Editing a minibinder against a STAS/SEC14 domain-containing protein

The target is a STAS/SEC14 domain-containing protein from Roseivirga pacifica.

Target sequence: MKLYCYLQLKPIKQVKFVSPIGEQIKAIDPSIIQFEADNQSDLYHLKRGVEFIEESGIILLHLDALPNEKIGPLSKLLETIRRHKKSVSVIWEGEHDMLSKTISMLNPQKEYQLNKIDWEEVKNAFAASL

Starting binder sequence: MATKSNLSDEELEGKLRLIASLLRQGPDSPEVYRQVFRLVKEIQSLDVARQVLARYRRFVPEEDPEVLRLAREAIAAAQ

In silico complex, binder last:
Amino acid sequence: MKLYCYLQLKPIKQVKFVSPIGEQIKAIDPSIIQFEADNQSDLYHLKRGVEFIEESGIILLHLDALPNEKIGPLSKLLETIRRHKKSVSVIWEGEHDMLSKTISMLNPQKEYQLNKIDWEEVKNAFAASL
Amino acid sequence: MATKSNLSDEELEGKLRLIASLLRQGPDSPEVYRQVFRLVKEIQSLDVARQVLARYRRFVPEEDPEVLRLAREAIAAAQ
């Protein structure tokens, strides 16, 4: 029930196959489940993401977005967070107006920029959760 | 994306989508990574090869010598 969720809004030629901070997440707590998806992921894969979100108490949501990309099927994950009123903190990599509006509706606990993450605060938040 | 390949944009994007699909279906399977590295070799992108290797090491606890050999070949093909 500790989840790191790396979501990319990018053309396929720009999608990363590994999170730039995944090793740091593993280093602070190897029990954190790491889930990755992009705006071209199929519904089968996203159902797995929905299940992880539903079972999680605290979610760290890393958003890696190019400004003109569509949220697309990733909206199912964001809707699940909103609907279940999940506790979420956000890491921003990039700027995206529509995504920012959607995220504000999730009432995130904390928002970070990728280069300004308070790793001690993140570690303590996960350690305090169920 | 920087690549040394002569692939068309459509061929490159198709291979990237296939790689992504395989990694979603078998995220901790050495057999999947062997298939993926053969595709990555055809792409000839150093960045993609290094990323897939990093992903492999993060999600698959036991090293498979054949995966590592294919990863080295994919990296060499991109240099």
């Amino acid at each position: 029930m500790k989840l790191y969720c790396y979501l990319q809004l990018k053309p396929i030629k720009q999608v990363k196959f590994v999170s730039p901070i995944g090793e740091q997440i593993k280093a602070i707590d190897p029990s954190i489940i790491q889930f990755e998806a992009d705006n071209q992921s199929d519904l089968y894969h996203l159902k797995r993401g929905v299940e992880f979100i539903e079972e999680s108490g605290i979610i760290l949501l890393h958003l890696d977005a190019l400004p003109n990309e569509k949220i697309g099927p990733l909206s199912k994950l964001l809707e699940t967070i909103r609907r279940h009123k999940k506790s979420v903190s956000v890491i921003w990599e990039g700027e995206h107006d529509m995504l920012s509006k959607t995220i504000s509706m999730l009432n995130p606990q904390k928002e970070y920029q990728l280069n300004k993450i308070d790793w001690e605060e993140v570690k303590n938040a996960f350690a305090a959760s169920l | 994306m920087a690549t040394k390949s002569n692939l068309s944009d459509e061929e490159l994007e198709g291979k990237l989508r296939l790689i992504a699909s395989l990694l979603r279906q078998g995220p901790d399977s050495p057999e999947v990574y062997r298939q993926v590295f053969r595709l990555v070799k055809e792409i000839q992108s150093l960045d993609v090869a290094r990323q897939v290797l990093a992903r492999y090491r993060r999600f698959v606890p036991e090293e498979d010598p054949e995966v590592l050999r294919l990863a080295r070949e994919a990296i060499a093909a991109a240099q």

Every structure here is computed, and every change in binding reflects how a prediction model scores that variant's interface, with nothing measured.

Round 1. We begin with E13F+L16F+R55F, which ranks far lower than the starting design, our first reference. In the reference, the binder's E13 and L16, on helix 1, lie against the target's I12 and K13, and L16 also reaches the target's F17. On helix 3, the binder's R55 hydrogen-bonds to the backbone of F17, rests on V18 and forms a salt bridge with E36. Phenylalanine can make neither polar link, and three new rings may crowd the surface. The model cannot place this variant with confidence, so we cannot say which edit does the damage.

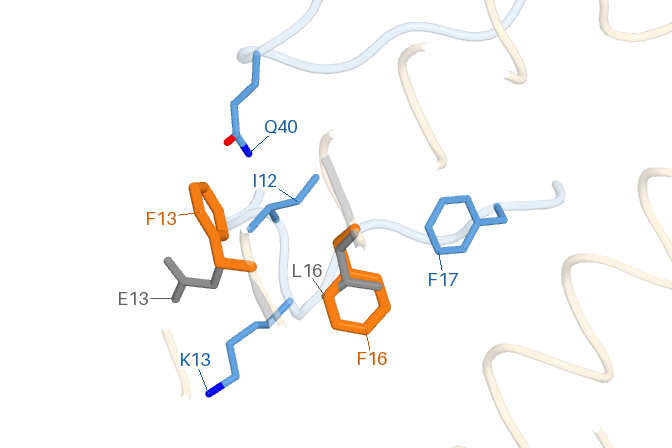
L16F and E13F overlaid on the earlier pose near the target's I12, K13 and F17, with old side chains in gray, new ones in orange and target residues in blue. The close-ups each come from a single predicted structure, whose polar contacts are dashed; only those that persist from model to model count as bonds in the text.

Round 2. With Q51F alone, the modelled interaction gets much weaker, and we keep the starting design. The binder's Q51, on helix 3, lies against the target's K16 and V18 and hydrogen-bonds to the backbone of F17. The variant has no reliable pose to inspect, but the chemistry suggests a reason. An exposed stretch of loop backbone needs polar partners, and a phenyl ring would cover it without supplying one.

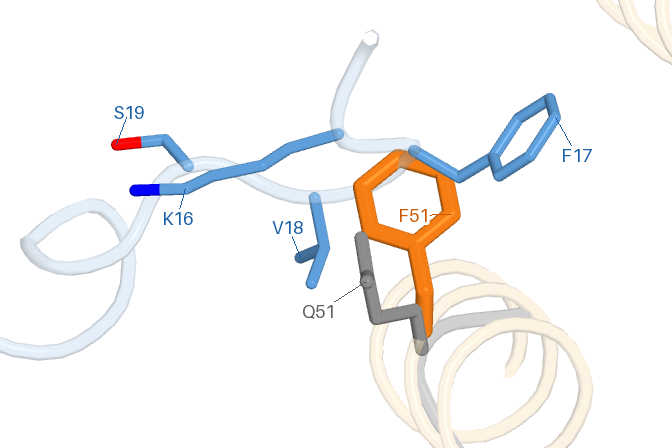
Q51F overlaid on the earlier pose, beside the target's K16, F17, V18 and S19.

Round 3. The single edit E13L is predicted to be strongly deleterious, and it is dropped. Leucine still touches the target's K13 but loses the glutamate's contact with the target's I12. Elsewhere, the binder's L16 comes away from that same isoleucine, and its R55 comes away from V18. These seem modest losses for so large a fall. Perhaps a negative charge near the target's lysine is useful, although E13 forms no salt bridge with it in the model.

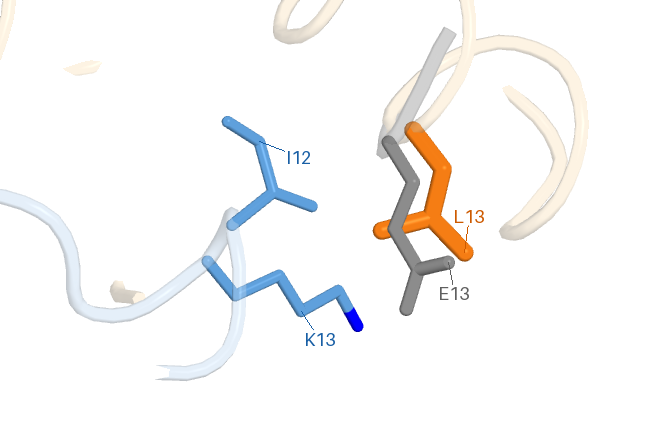
E13L with the target's I12 and K13.

Round 4. Now take L12I+L16H+A54L, which ranks higher and becomes the reference. On helix 1, the binder's new I12 touches the target's K13, as leucine did. H16 keeps the contacts with K13 and F17 but gives up the one with the target's I12, and the binder's M1 also leaves K13. On helix 3, L54 sits against the target's V18, as alanine did. A larger aliphatic side chain could cover that valine more fully, which is a plausible source of the gain, but the three edits arrive together and none can claim the credit.

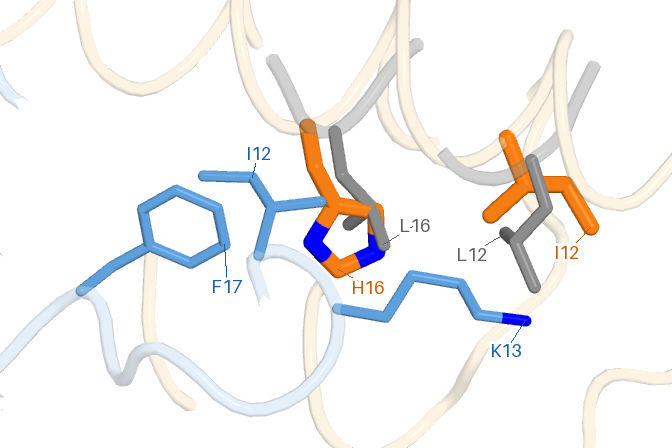
L16H and L12I beside the target's I12, K13 and F17.

Round 5. The edit R58Q gives what is expected to be a stronger binder, and we carry it forward in the new reference. The binder's arginine, on helix 3, forms a salt bridge with the target's E23 and a hydrogen bond to the backbone of S19. Glutamine gives up both and instead hydrogen-bonds to the backbone of G22 and to Q34. The packing against G22 and E23 remains, as does a hydrogen bond from the binder's backbone to K26. A shorter, neutral amide that both donates and accepts hydrogen bonds seems to fit this spot better, even at the price of a charge pair.

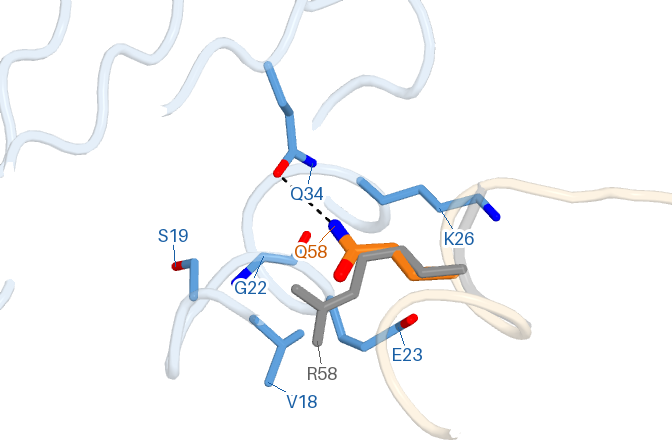
R58Q among the target's S19, G22, E23, K26 and Q34.

Round 6. Putting leucine back with H16L is predicted to be neutral, so the reference keeps its histidine. The binder's L16 regains the target's I12 while still touching K13 and F17. Meanwhile the binder's M1 returns to K13, and the binder's own I12 moves off it. Either residue appears to serve at position 16. That suggests the gain in round 4 owes more to L12I, A54L or both than to the histidine.

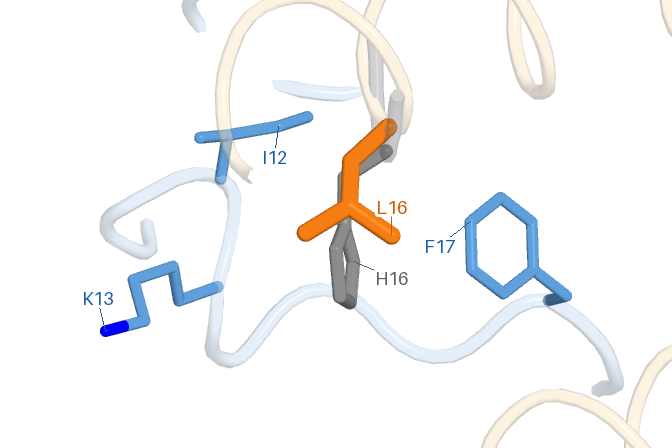
H16L next to the target's I12, K13 and F17.

Round 7. On its own, R55F is far inferior by the score and is set aside. The model finds no convincing arrangement for the complex. The binder's R55 does three jobs: its long side chain lies on the target's V18, it hydrogen-bonds to the backbone of F17, and its charge pairs with E36. A ring could at best do the first, so the lost polar links are a likely cause. This edit may have been enough to sink round 1, though that does not clear the other two.

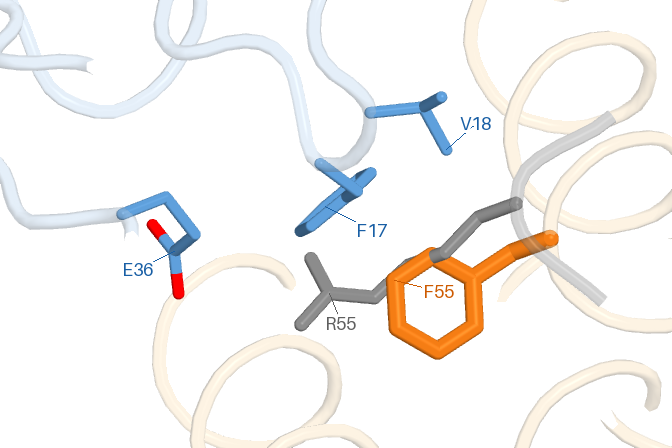
R55F with the target's F17, V18 and E36.

Round 8. For R24L+V48A+Q58S, the modelled interaction becomes far weaker, and the reference stands. There the binder's R24, on helix 1, forms salt bridges with the target's E36 and D38, hydrogen-bonds to S41 and packs against E36 and H45, while its backbone bonds to R48. Leucine offers no charge for that acidic patch. On helix 3, alanine has less to lay against the target's F17 than V48 does, and serine may be too short to reach the partners of Q58. Any of these could matter, and without a trustworthy pose we cannot separate them.

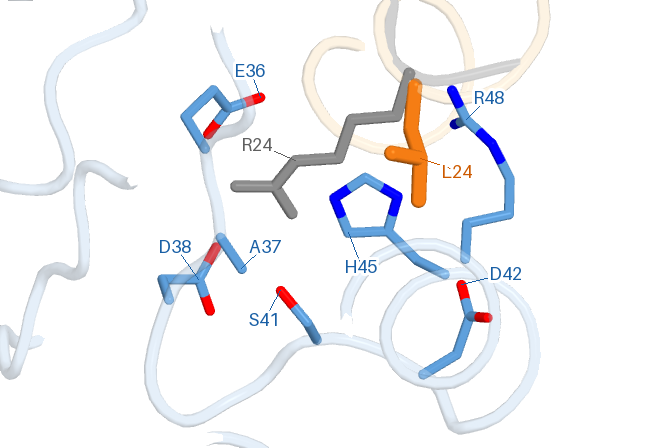
R24L overlaid on the earlier pose, near the target's E36, D38, S41, H45 and R48.

Round 9. The combination E13L+L54K+R55K ranks much lower, and none of it is kept. Curiously, all three positions hold their contacts: the binder's L13 touches the target's I12 and K13, K54 touches V18, and K55 repeats the arginine's links to F17, V18 and E36. The changes lie elsewhere. The binder's D9 loses its salt bridge with K13, its I12 leaves K13 and its V52 leaves F17, while its A20 and L23 gain contact with F17 and its R24 with A37. E13L is already suspect from round 3, so we cannot conclude that either lysine is harmful.

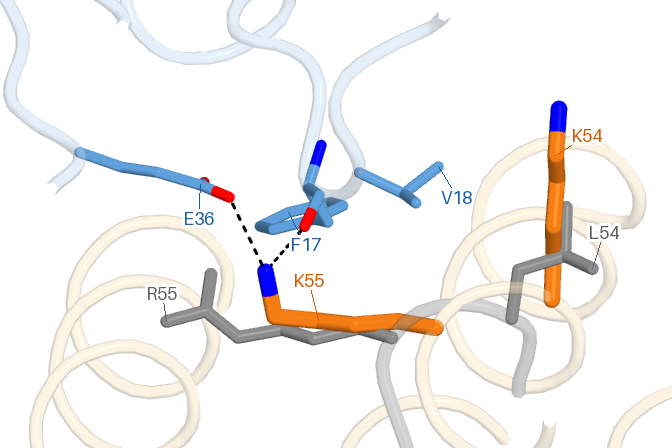
R55K and L54K beside the target's F17, V18 and E36.

Round 10. With T3S, the ranking is essentially unchanged, and the reference keeps threonine. Position 3 is in the loop at the binder's N-terminus, where neither residue makes a lasting contact with the target. Removing a methyl group there would be expected to matter little.

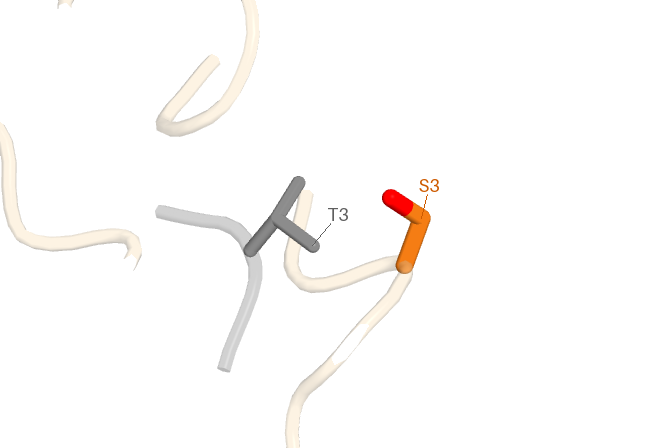
T3S, with the old binder overlaid on the new pose and no target residue near enough to draw.

Round 11. Next comes R24Y+Q51L+Q58H, expected to be a much weaker binder and not carried forward. Its placement on the target is uncertain, so we reason from the reference. Tyrosine at binder position 24 cannot form salt bridges with the target's E36 and D38. Leucine at 51 has no side-chain group to bond to the backbone of F17, echoing round 2. Histidine at 58 can hydrogen-bond, but its ring may not meet G22 and Q34 as glutamine does. Three polar sites change at once, and their shares of the loss are unknown.

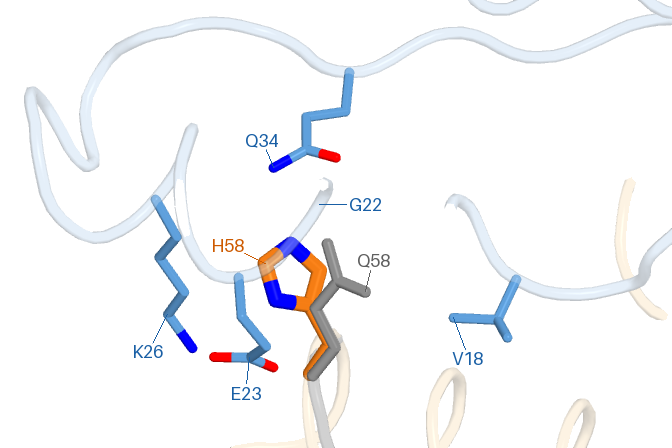
Q58H overlaid on the earlier pose, among the target's G22, E23, K26 and Q34.

Round 12. The edit M1F leaves the modelled interaction about where it was, and methionine stays. The binder's first residue touches the target's K13 in some earlier designs, but neither methionine in the reference nor phenylalanine here holds a steady contact. A larger hydrophobic group on a probably mobile chain end seems to add nothing.

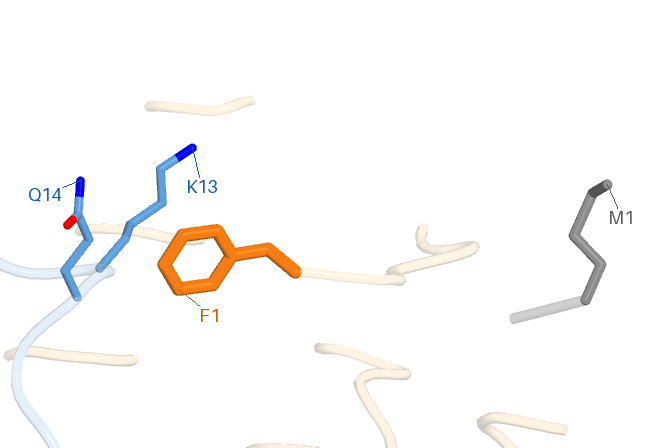
M1F near the target's K13 and Q14, with the old binder overlaid on the new pose.

Round 13. By the score, I43V is on a par with the reference, which we retain. Position 43 is on the binder's helix 2 and has no persistent contact with the target as either residue. The binder's L23 does settle against the target's F17 in this variant, but that extra contact brings no predicted benefit.

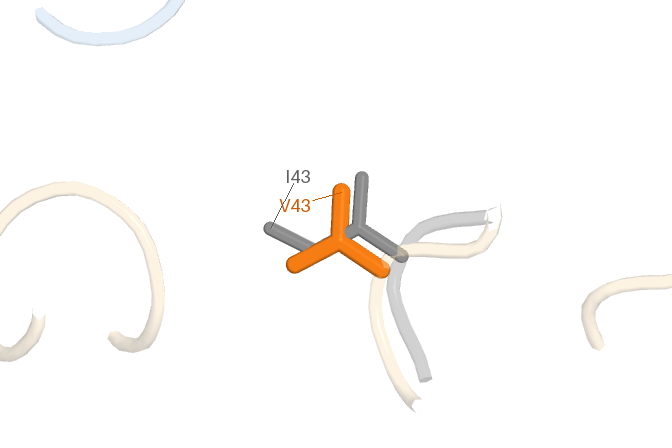
I43V, with no target residue close enough to be shown.

Round 14. The edit L23Y is predicted to be deleterious, and leucine stays. In the reference, the binder's L23, on helix 1, only grazes the target's F17. Tyrosine packs against it properly, and the binder's Q51 gains a packing contact with F17 as well. The contacts therefore do not explain the decline. The larger ring may be awkward to accommodate, but that is a guess.

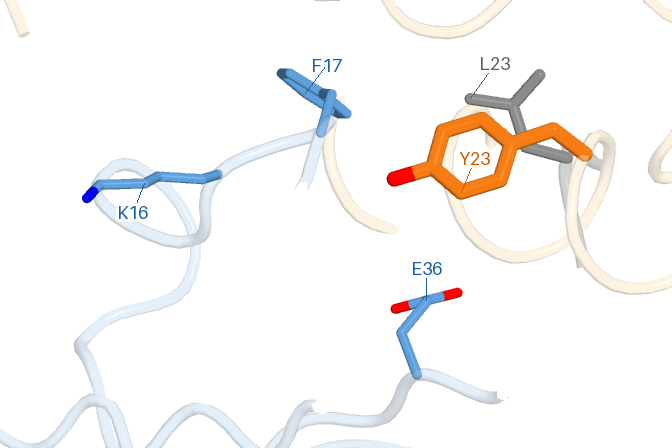
L23Y beside the target's K16, F17 and E36.

Round 15. With R24L+Q51E+Q58L, the design ranks far below the reference and is discarded. No dependable pose emerges. The binder again loses the positive charge facing the target's E36 and D38. Glutamate at 51 keeps roughly the shape of glutamine but lacks its hydrogen-bond donor, which may be what the backbone of F17 needs. Leucine at 58 cannot make the side-chain bonds to G22 and Q34. Each is a reasonable suspect, and this variant isolates none.

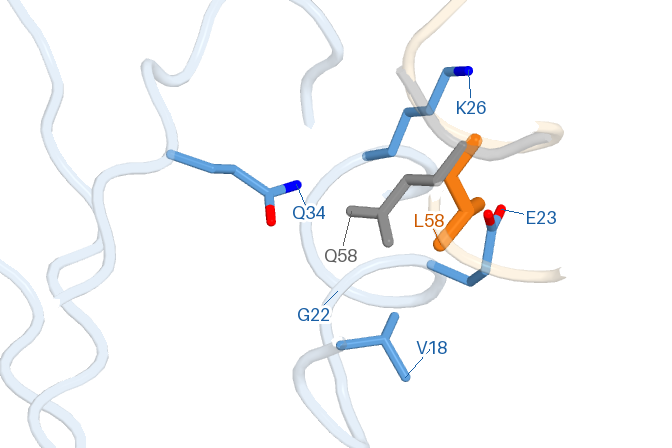
Q58L overlaid on the earlier pose, with the target's G22, E23, K26 and Q34.

Round 16. The set H16Q+R17E+R24I makes the modelled interaction much weaker, so the reference is unchanged. All three sit on the binder's helix 1, and the model cannot settle on a pose. Glutamine replaces a ring that lies against the target's K13 and F17, glutamate reverses the charge of a residue touching the target's I12, and isoleucine removes the salt bridges to E36 and D38. Every variant lacking R24 falls sharply, which points to its importance, though it is never edited alone.

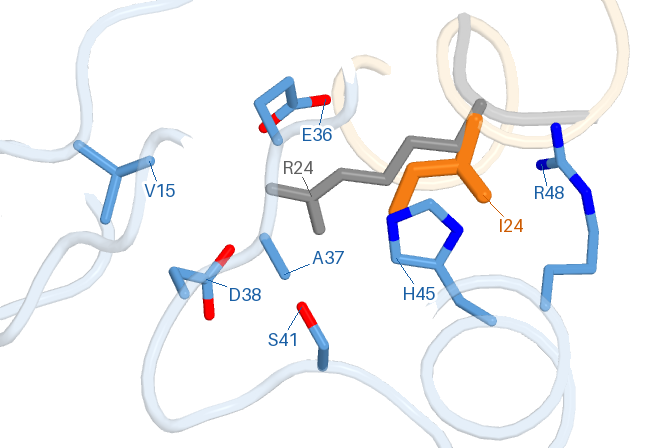
R24I overlaid on the earlier pose, near the target's E36, D38, S41, H45 and R48.

The best design overall is the reference from round 5, carrying L12I+L16H+A54L+R58Q. It ranks far higher than the start, and its interface is predicted with confidence.

Final binder sequence: MATKSNLSDEEIEGKHRLIASLLRQGPDSPEVYRQVFRLVKEIQSLDVARQVLLRYRQFVPEEDPEVLRLAREAIAAAQ

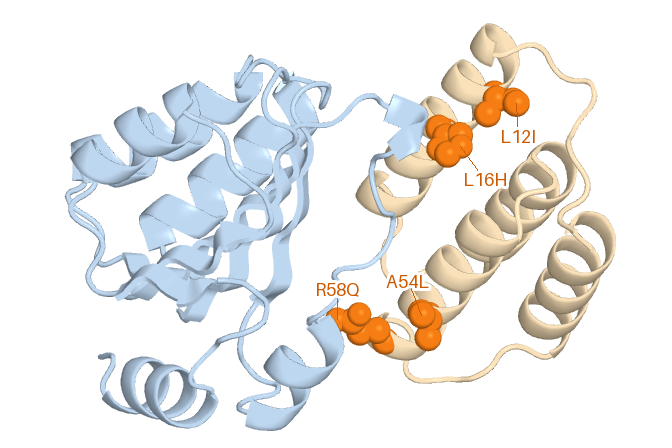
The whole final complex, with the target in pale blue, the binder in pale orange and the side chains that differ from the start as orange spheres.

So what does this target want? The predictions favor a binder whose helices 1 and 3 surround the target's loop at F17 and V18. The binder's I19, V48 and V52 supply aliphatic packing on F17, joined by histidine or leucine at 16, and L54 covers V18. Along the same loop, the predictions favor hydrogen-bonding side chains, Q51 and R55, to meet the backbone of F17.

Around that center, they favor matched polar groups. The binder's R55 and R24 face the target's acidic E36, with R24 also reaching D38, though the case for R24 rests on combined edits. At 58, glutamine is preferred to arginine and links the target's G22 and Q34, with the binder's F59 also resting on Q34. At the target's I12 and K13, the favored design keeps E13 against both and pairs D9 with the lysine.

The predictions argue against trading these polar residues for hydrophobic ones, most clearly at binder positions 13, 51 and 55, and against tyrosine at 23. The edits tried at 1, 3 and 43, which lack steady target contacts, make no appreciable predicted difference.